# Recognition of a cupin domain by a nanobody

A glutamate on a strand of the target, a cupin type-2 domain-containing protein, offers its carboxylate to the CDR2 loop of a nanobody, which gathers hydrogen bonds around it. The structures and binding effects described here all come from computation, and none has been measured.

Target sequence: MFVYNREIPLDDLGGGVQRKILAYSENIMSVEVHFEKGAIGSLHSHPHEQLTYVLSGSFEFTIGDETKIVNAGDVLYKQPNVMHGCVCLEKGVLLDTFTPMRKDFIK

Starting nanobody: QLQLVESGGGLVQAGGSMRLSCAASGSIIGVPMGWHRQAPGKQRELVAAIGRTGAVYDDSVKGRFTISRDNTKNTVYLQMNSLKVEDTAVYYCARGNGEYPYGALYWGQGTQVTVSS

The predicted pose of the binder on its target:
């Protein structure tokens, strides 16, 4: 399966956040999340294991009790049910990989 | 259940200063928070956002406005200095909605700021 990024439209989630659902199966999902400067990733948790690769920009991330600034090239591991949230410091893009897939993202 | 209450708005002369407060009904520890504004006939726009420690500002207010938080009071502040007529707007406090983590926000009812020349 080939998925061509430029053919996928951005889905506007509000609050300066936009999303592209890339490739997925029941067991794994890849998603781009685009943040305008100052946009908020709400503090929340989910049972899905997650990797977040910072493709561009800069973010202050909170994961559990730790808060760090992350930049392009950095990777975050979010264990199942860990509380996490962020603020976008410089306009950027995150690549989120979930296992299993986020069924709530699909109709 | 969650409430955000803005206060501190009013009338101020250009060049003046004002501090806005946003009281939250629950803990804001670790919660990203923001200030947005809406001028008459315009869309609501970002002014400033703050994470646990890091802050970010729209270019139109950078150097003049400071966002801060007091977690013990569950309160976020916006210190506004060197105010301009263009800063006239209703100012809204915002926090992320936990059920919609990618963009949905809870809003306060807003506080009017009017800058006269």
């Amino acid at each position: 399966m080939f998925v061509y990024n430029r053919e996928i439209p951005l889905d506007d989630l509000g609050g300066g956040v936009q999303r592209k659902i890339l490739a997925y199966s029941e067991n794994i999902m890849s998603v781009e999340v685009h943040f305008e400067k100052g946009a908020i990733g709400s503090l929340h948790s989910h049972p899905h294991e997650q990797l977040t690769y910072v493709l561009s920009g800069s973010f202050e991330f909170t994961i559990g009790d730790e808060t760090k600034i992350v930049n392009a090239g950095d990777v975050l591991y979010k264990q199942p049910n860990v509380m996490h949230g962020c603020v976008c410091l410089e306009k950027g893009v995150l690549l989120d990989t979930f296992t299993p897939m986020r069924k709530d993202f699909i109709k | 259940q969650l409430q955000l209450v803005e206060s501190g708005g009013g009338l101020v002369q250009a060049g003046g200063s004002m501090r806005l407060s946003c009281a939250a009904s629950g803990s804001i520890i670790g919660v990203p928070m923001g200030w947005h504004r809406q001028a008459p006939g315009k869309q609501r726009e970002l002014v400033a956002a703050i994470g646990r420690t890091g802050a970010v500002y729209d270019d139109s207010v950078k150097g003049r406005f400071t966002i801060s938080r007091d977690n013990t009071k569950n309160t976020v502040y916006l210190q506004m200095n060197s105010l301009k007529v263009e800063d006239t707007a209703v100012y809204y406090c915002a926090r992320g909605n936990g059920e919609y983590p990618y963009g949905a926000l809870y809003w306060g009812q807003g506080t009017q700021v009017t800058v006269s020349s």

Numbering runs sequentially along each chain and follows no antibody scheme. The glutamate is target E60, and its starting partners are binder R52, T53 and G54. Elsewhere, binder D59 forms a salt bridge with target K37, P32 of CDR1 rests against target I40, and Y102 of CDR3 lies among the target's hydrophobic L13, V17, V33 and F105. Each trial is built on and compared with the working design, the best sequence up to that point.

## Trial 1: L105V

L105V is predicted to leave the binder holding the target far less tightly. In CDR3, L105 grazes target G15 and I40, and with valine the complex cannot be modelled reliably. Valine is shorter and branches closer to the backbone, so it may fall short of I40 or alter the loop's shape. Leucine stays.

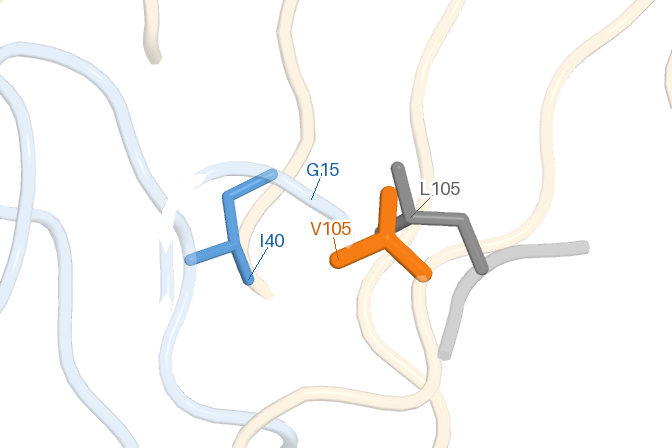
L105V near target G15 and I40, with the old side chain gray, the new one orange and target residues blue. These views use one predicted model apiece and draw its polar contacts as dashes; a bond that most other predictions lack is treated as absent in the text.

## Trial 2: M33T

The M33T substitution reduces predicted affinity for the target. M33 of CDR1 has only marginal contact with target I40, and the variant finds no convincing placement. So light a contact hardly explains the loss, although methionine may help support the binder's own loops. It is retained.

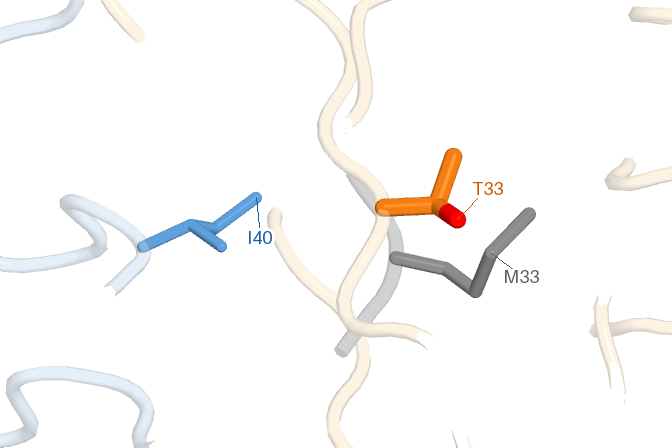
M33T beside target I40.

## Trial 3: P32A

For P32A, computed affinity shows a steep decline from the working design. The proline ring in CDR1 lies against target I40, whereas the alanine variant has no dependable binding geometry. Alanine offers less nonpolar surface and frees a backbone that proline restrains, and either change could matter.

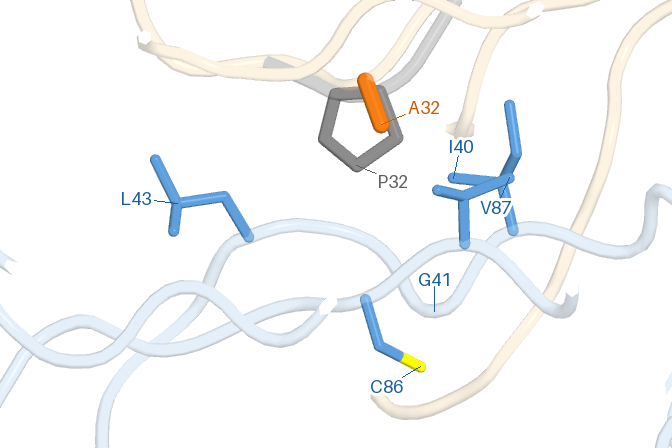
P32A with target I40, L43 and V87 among the surrounding residues.

## Trial 4: P32I

P32I is expected to leave the binder binding much more weakly. Isoleucine has ample hydrocarbon to offer target I40, yet no trustworthy complex emerges. With both a smaller and a larger nonpolar residue faring badly, the likely requirement is proline's particular shape or rigidity. P32 remains.

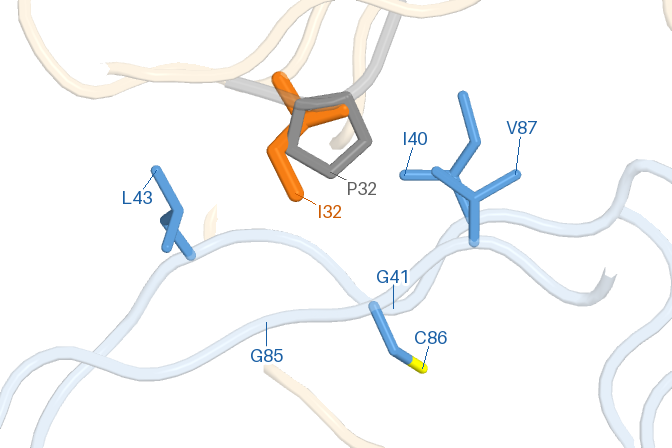
P32I near target I40, G41, L43 and G85 to V87.

## Trial 5: G51D

The G51D substitution greatly reduces modelled affinity. G51 of CDR2 just reaches target E60 and V87, and the variant's position on the target is uncertain. Aspartate may crowd a space that suits glycine while bringing negative charge close to the glutamate. The mutation is dropped.

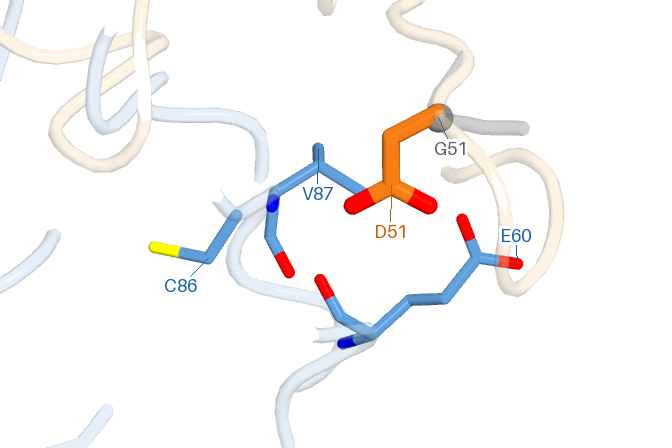
G51D, overlaid on the working design's pose, with target E60, C86 and V87.

## Trial 6: G51P, Y102R and G103R

With G51P, Y102R and G103R together, predicted affinity falls far below that of the working design. Beforehand, binder G51 borders target E60 and V87, while in CDR3 Y102 occupies the hydrophobic patch and G103 skims target L13 to G15, V17 and I40.

The variant cannot be placed with confidence. Arginines seem poorly matched to this nonpolar surface, and proline could distort CDR2, but the effects cannot be separated. None of the mutations is kept.

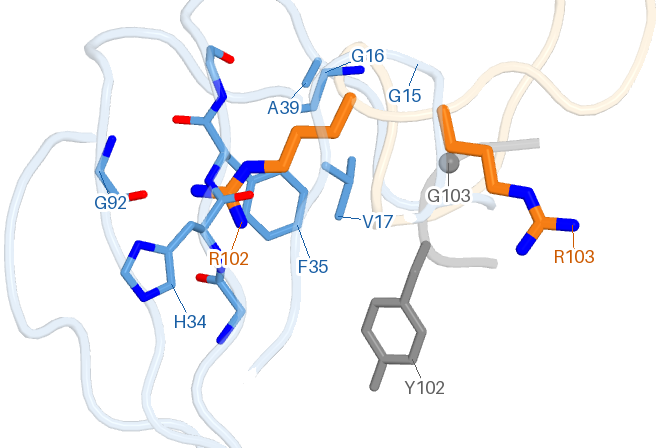
Y102R and G103R, overlaid on the working design's pose, near target residues including V17, V33 and F35.

## Trial 7: V31Y, G34W and Y57E

V31Y, G34W and Y57E are together predicted to loosen binding severely. In CDR1, V31 lightly meets target L43 and G34 lightly meets target I40, while Y57 of CDR2 makes a backbone hydrogen bond to target K37.

No reliable arrangement survives the changes. The new aromatic rings may be too bulky, or the lost tyrosine may have supported CDR2, but no single mutation can be blamed. The working design stands.

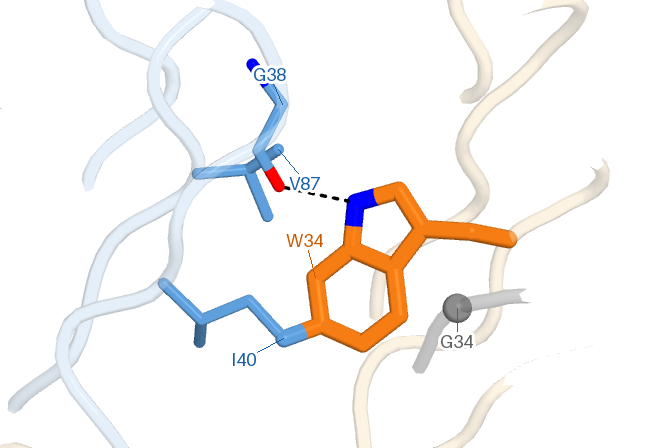
G34W with target G38, I40 and V87.

## Trial 8: G34L

The G34L substitution sharply reduces computed affinity. Glycine sits at the edge of target I40, and leucine yields no well-defined complex despite its suitable hydrophobicity. This CDR1 position probably has little room, a reading consistent with the tryptophan variant in trial 7. Glycine stays.

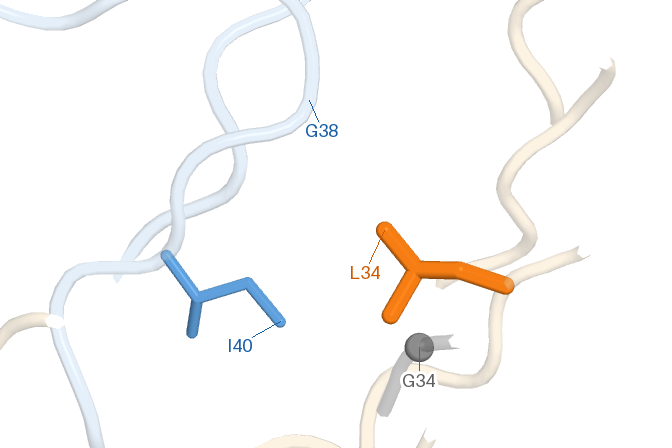
G34L beside target G38 and I40.

## Trial 9: R52E

For R52E, the affinity prediction is a decline from the working design. R52 of CDR2 hydrogen-bonds to target E60 through its backbone, and both bonds to and lies against target T67. The variant's contacts cannot be assigned reliably, but repulsion between the new glutamate and E60 is a plausible cost. Arginine is kept.

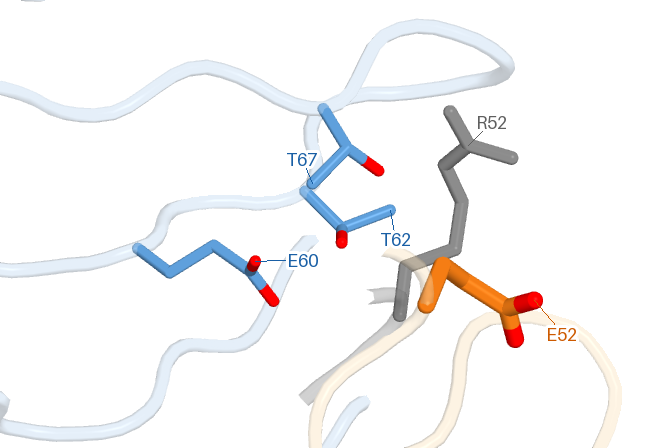
R52E with target E60, T62 and T67.

## Trial 10: R52H

R52H is expected to leave the binder attached far less tightly. The contacts with target E60 and T67 give way to an unresolved binding mode. Histidine is mostly neutral, so repulsion alone cannot account for the losses at this position. Arginine's reach or positive charge may matter in this version of the loop, and it stays.

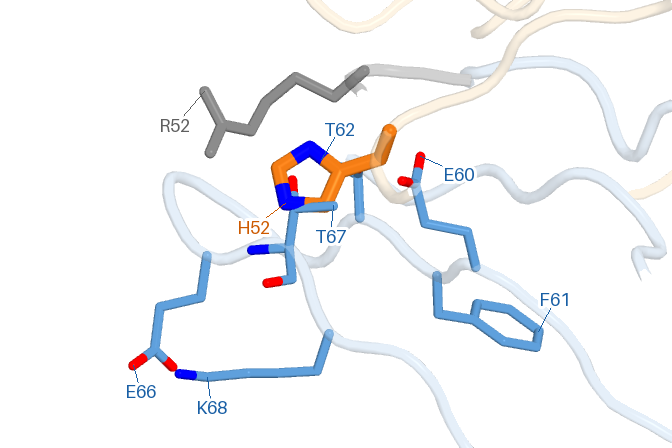
R52H, overlaid on the working design's pose, near target E60, T62, T67 and their neighbors.

## Trial 11: G30N

The G30N substitution enhances predicted affinity for the target. Where glycine in CDR1 only brushes target L43, asparagine settles against target T62. Binder R52 also gains a hydrogen bond to the backbone of target D65.

A modest polar side chain suits a threonine neighbor, and the gain may reflect both this new contact and the adjustment in CDR2. G30N enters the working design.

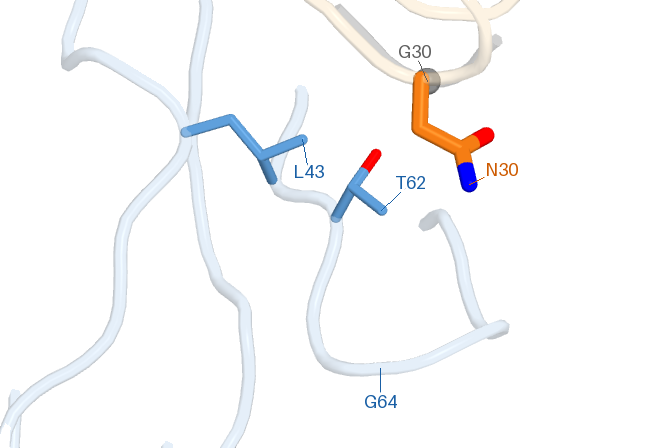
G30N with target L43, T62 and G64.

## Trial 12: R52T

With R52T, modelled affinity drops far below that of the new working design. Binder R52 now engages target E60, D65 and T67, and the threonine variant has no credible placement. Like glutamate and histidine, threonine lacks arginine's length and positive charge, which may be what this loop relies on. The mutation is set aside.

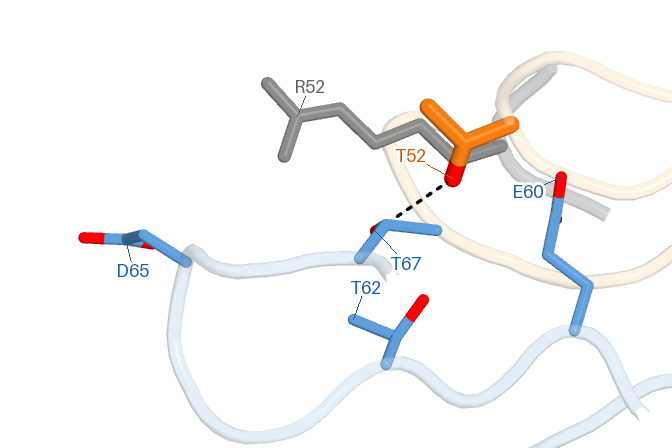
R52T with target E60, T62, D65 and T67.

## Trial 13: Y102M

Y102M is predicted to leave the binder with a much weaker hold. In the current model, Y102 of CDR3 leans on target H44 and hydrogen-bonds to it. Methionine makes only glancing contact with target L13, F35 and H44. Hydrophobicity alone appears insufficient without the broad ring and its hydroxyl, and tyrosine is retained.

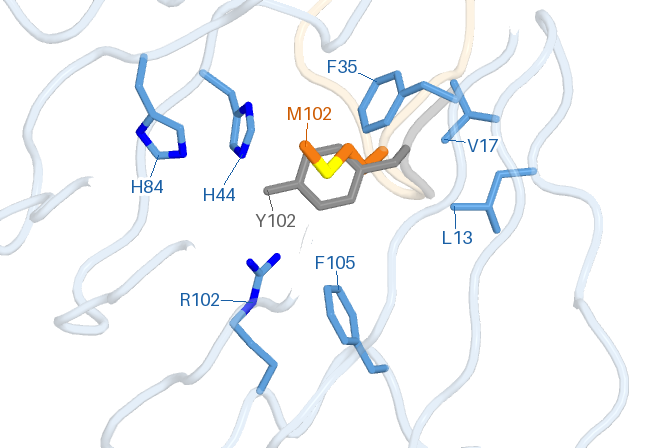
Y102M among target residues including L13, F35 and H44.

## Trial 14: N97D

The N97D substitution raises computed affinity. N97 of CDR3 makes a backbone hydrogen bond to target S42, whereas aspartate merely skirts S42 and L43. Its neighbors gain contacts, however: binder G96 pairs backbone to backbone with target L43, and the backbone of binder A104 bonds to target S42.

The benefit probably comes from a resettling of CDR3, and it appears even though binder K62 comes close to the likewise positive target K37. N97D is carried forward.

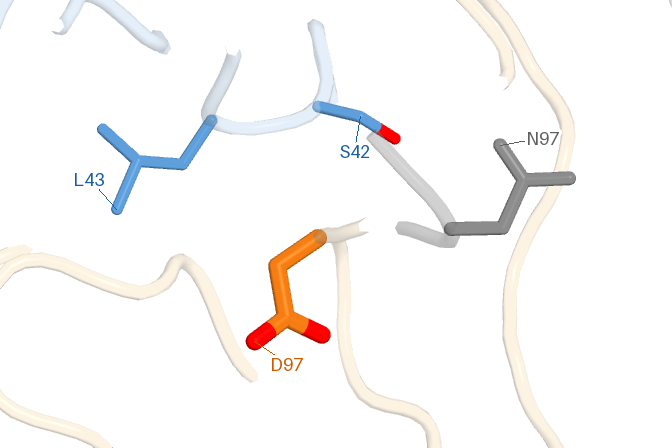
N97D beside target S42 and L43.

## Trial 15: I29L, R52T and G54S

For I29L, R52T and G54S together, predicted affinity shows a large improvement over the working design. In CDR1, residue 29 remains at the fringe of target L43. In CDR2, T52 keeps the backbone bond to target E60 and the contact with T67, giving up the bond to target D65 for one to target T62. S54 preserves glycine's backbone bond to E60, adds a side-chain bond to it, and nestles against target E60 and L89.

Elsewhere, binder P32 loses contact with target V87, and binder K62 is no longer close to target K37.

A serine hydroxyl is a good donor for a carboxylate, so fuller bonding of E60 is an attractive explanation, although no mutation is isolated here. R52T fared very badly alone in trial 12, which suggests that its effect depends on its companions or on the intervening N97D. All three mutations are adopted.

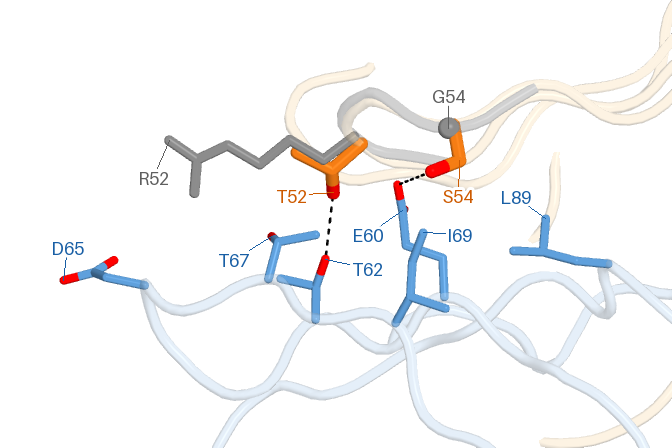
R52T and G54S with target E60, T62, D65, T67, I69 and L89.

## Trial 16: M33A, G96T and P101D

M33A, G96T and P101D are together expected to leave the binder binding far less tightly. Residue 33 of CDR1 stays in faint contact with target I40. In CDR3, T96 lies against target S42 but lacks glycine's backbone pairing with target L43. D101 keeps proline's contact with target H44, adding a hydrogen bond to it and a salt bridge to target R102.

Meanwhile, binder N30 parts from target T62, and binder S54 from target L89. The new polar contacts may fail to repay a change in loop shape, though the individual contributions are unknown. The set is discarded.

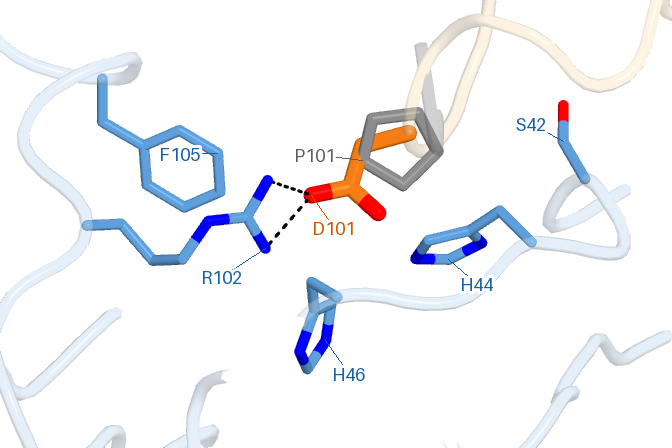
P101D with target S42, H44, H46, R102 and F105.

## The final design and what the target favors

The best design overall comes from trial 15 and carries I29L, G30N, R52T, G54S and N97D. It is predicted to bind far better than the starting nanobody, and its interface is modelled with confidence.

Final nanobody: QLQLVESGGGLVQAGGSMRLSCAASGSILNVPMGWHRQAPGKQRELVAAIGTTSAVYDDSVKGRFTISRDNTKNTVYLQMNSLKVEDTAVYYCARGDGEYPYGALYWGQGTQVTVSS

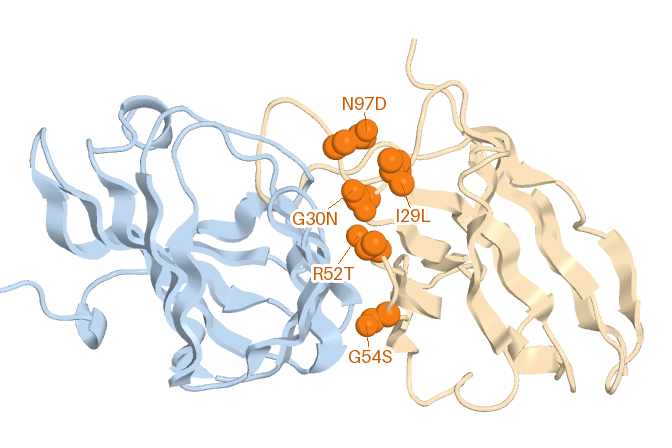
The whole final complex, with the target pale blue, the binder pale orange and side chains that differ from the start as orange spheres.

The predictions favor a CDR2 that surrounds target E60 with backbone and hydroxyl hydrogen bonds, here from binder T52, T53 and S54. Threonine at 52 is favored only in the final combination, and arginine outperforms each lone replacement tried. Nearby, binder V56, Y57 and the acidic D59 hold target K37.

In CDR1, they favor a modest polar side chain at 30 against target T62, and proline at 32, which shares target I40 with L105 of CDR3. CDR3 does best with aspartate at 97, backbone bonds from G96 and A104 to target L43 and S42, and tyrosine at 102, which in the final model lies against target L13, V17 and V33 and hydrogen-bonds to target D96.

The predictions disfavor bulk at binder position 34, acidic residues at 51 or 52, a shorter side chain at 105, and the tested replacements of P32, M33 and Y102. They also suggest that a new salt bridge is a poor bargain when it comes with the loss of backbone pairing and close fit elsewhere.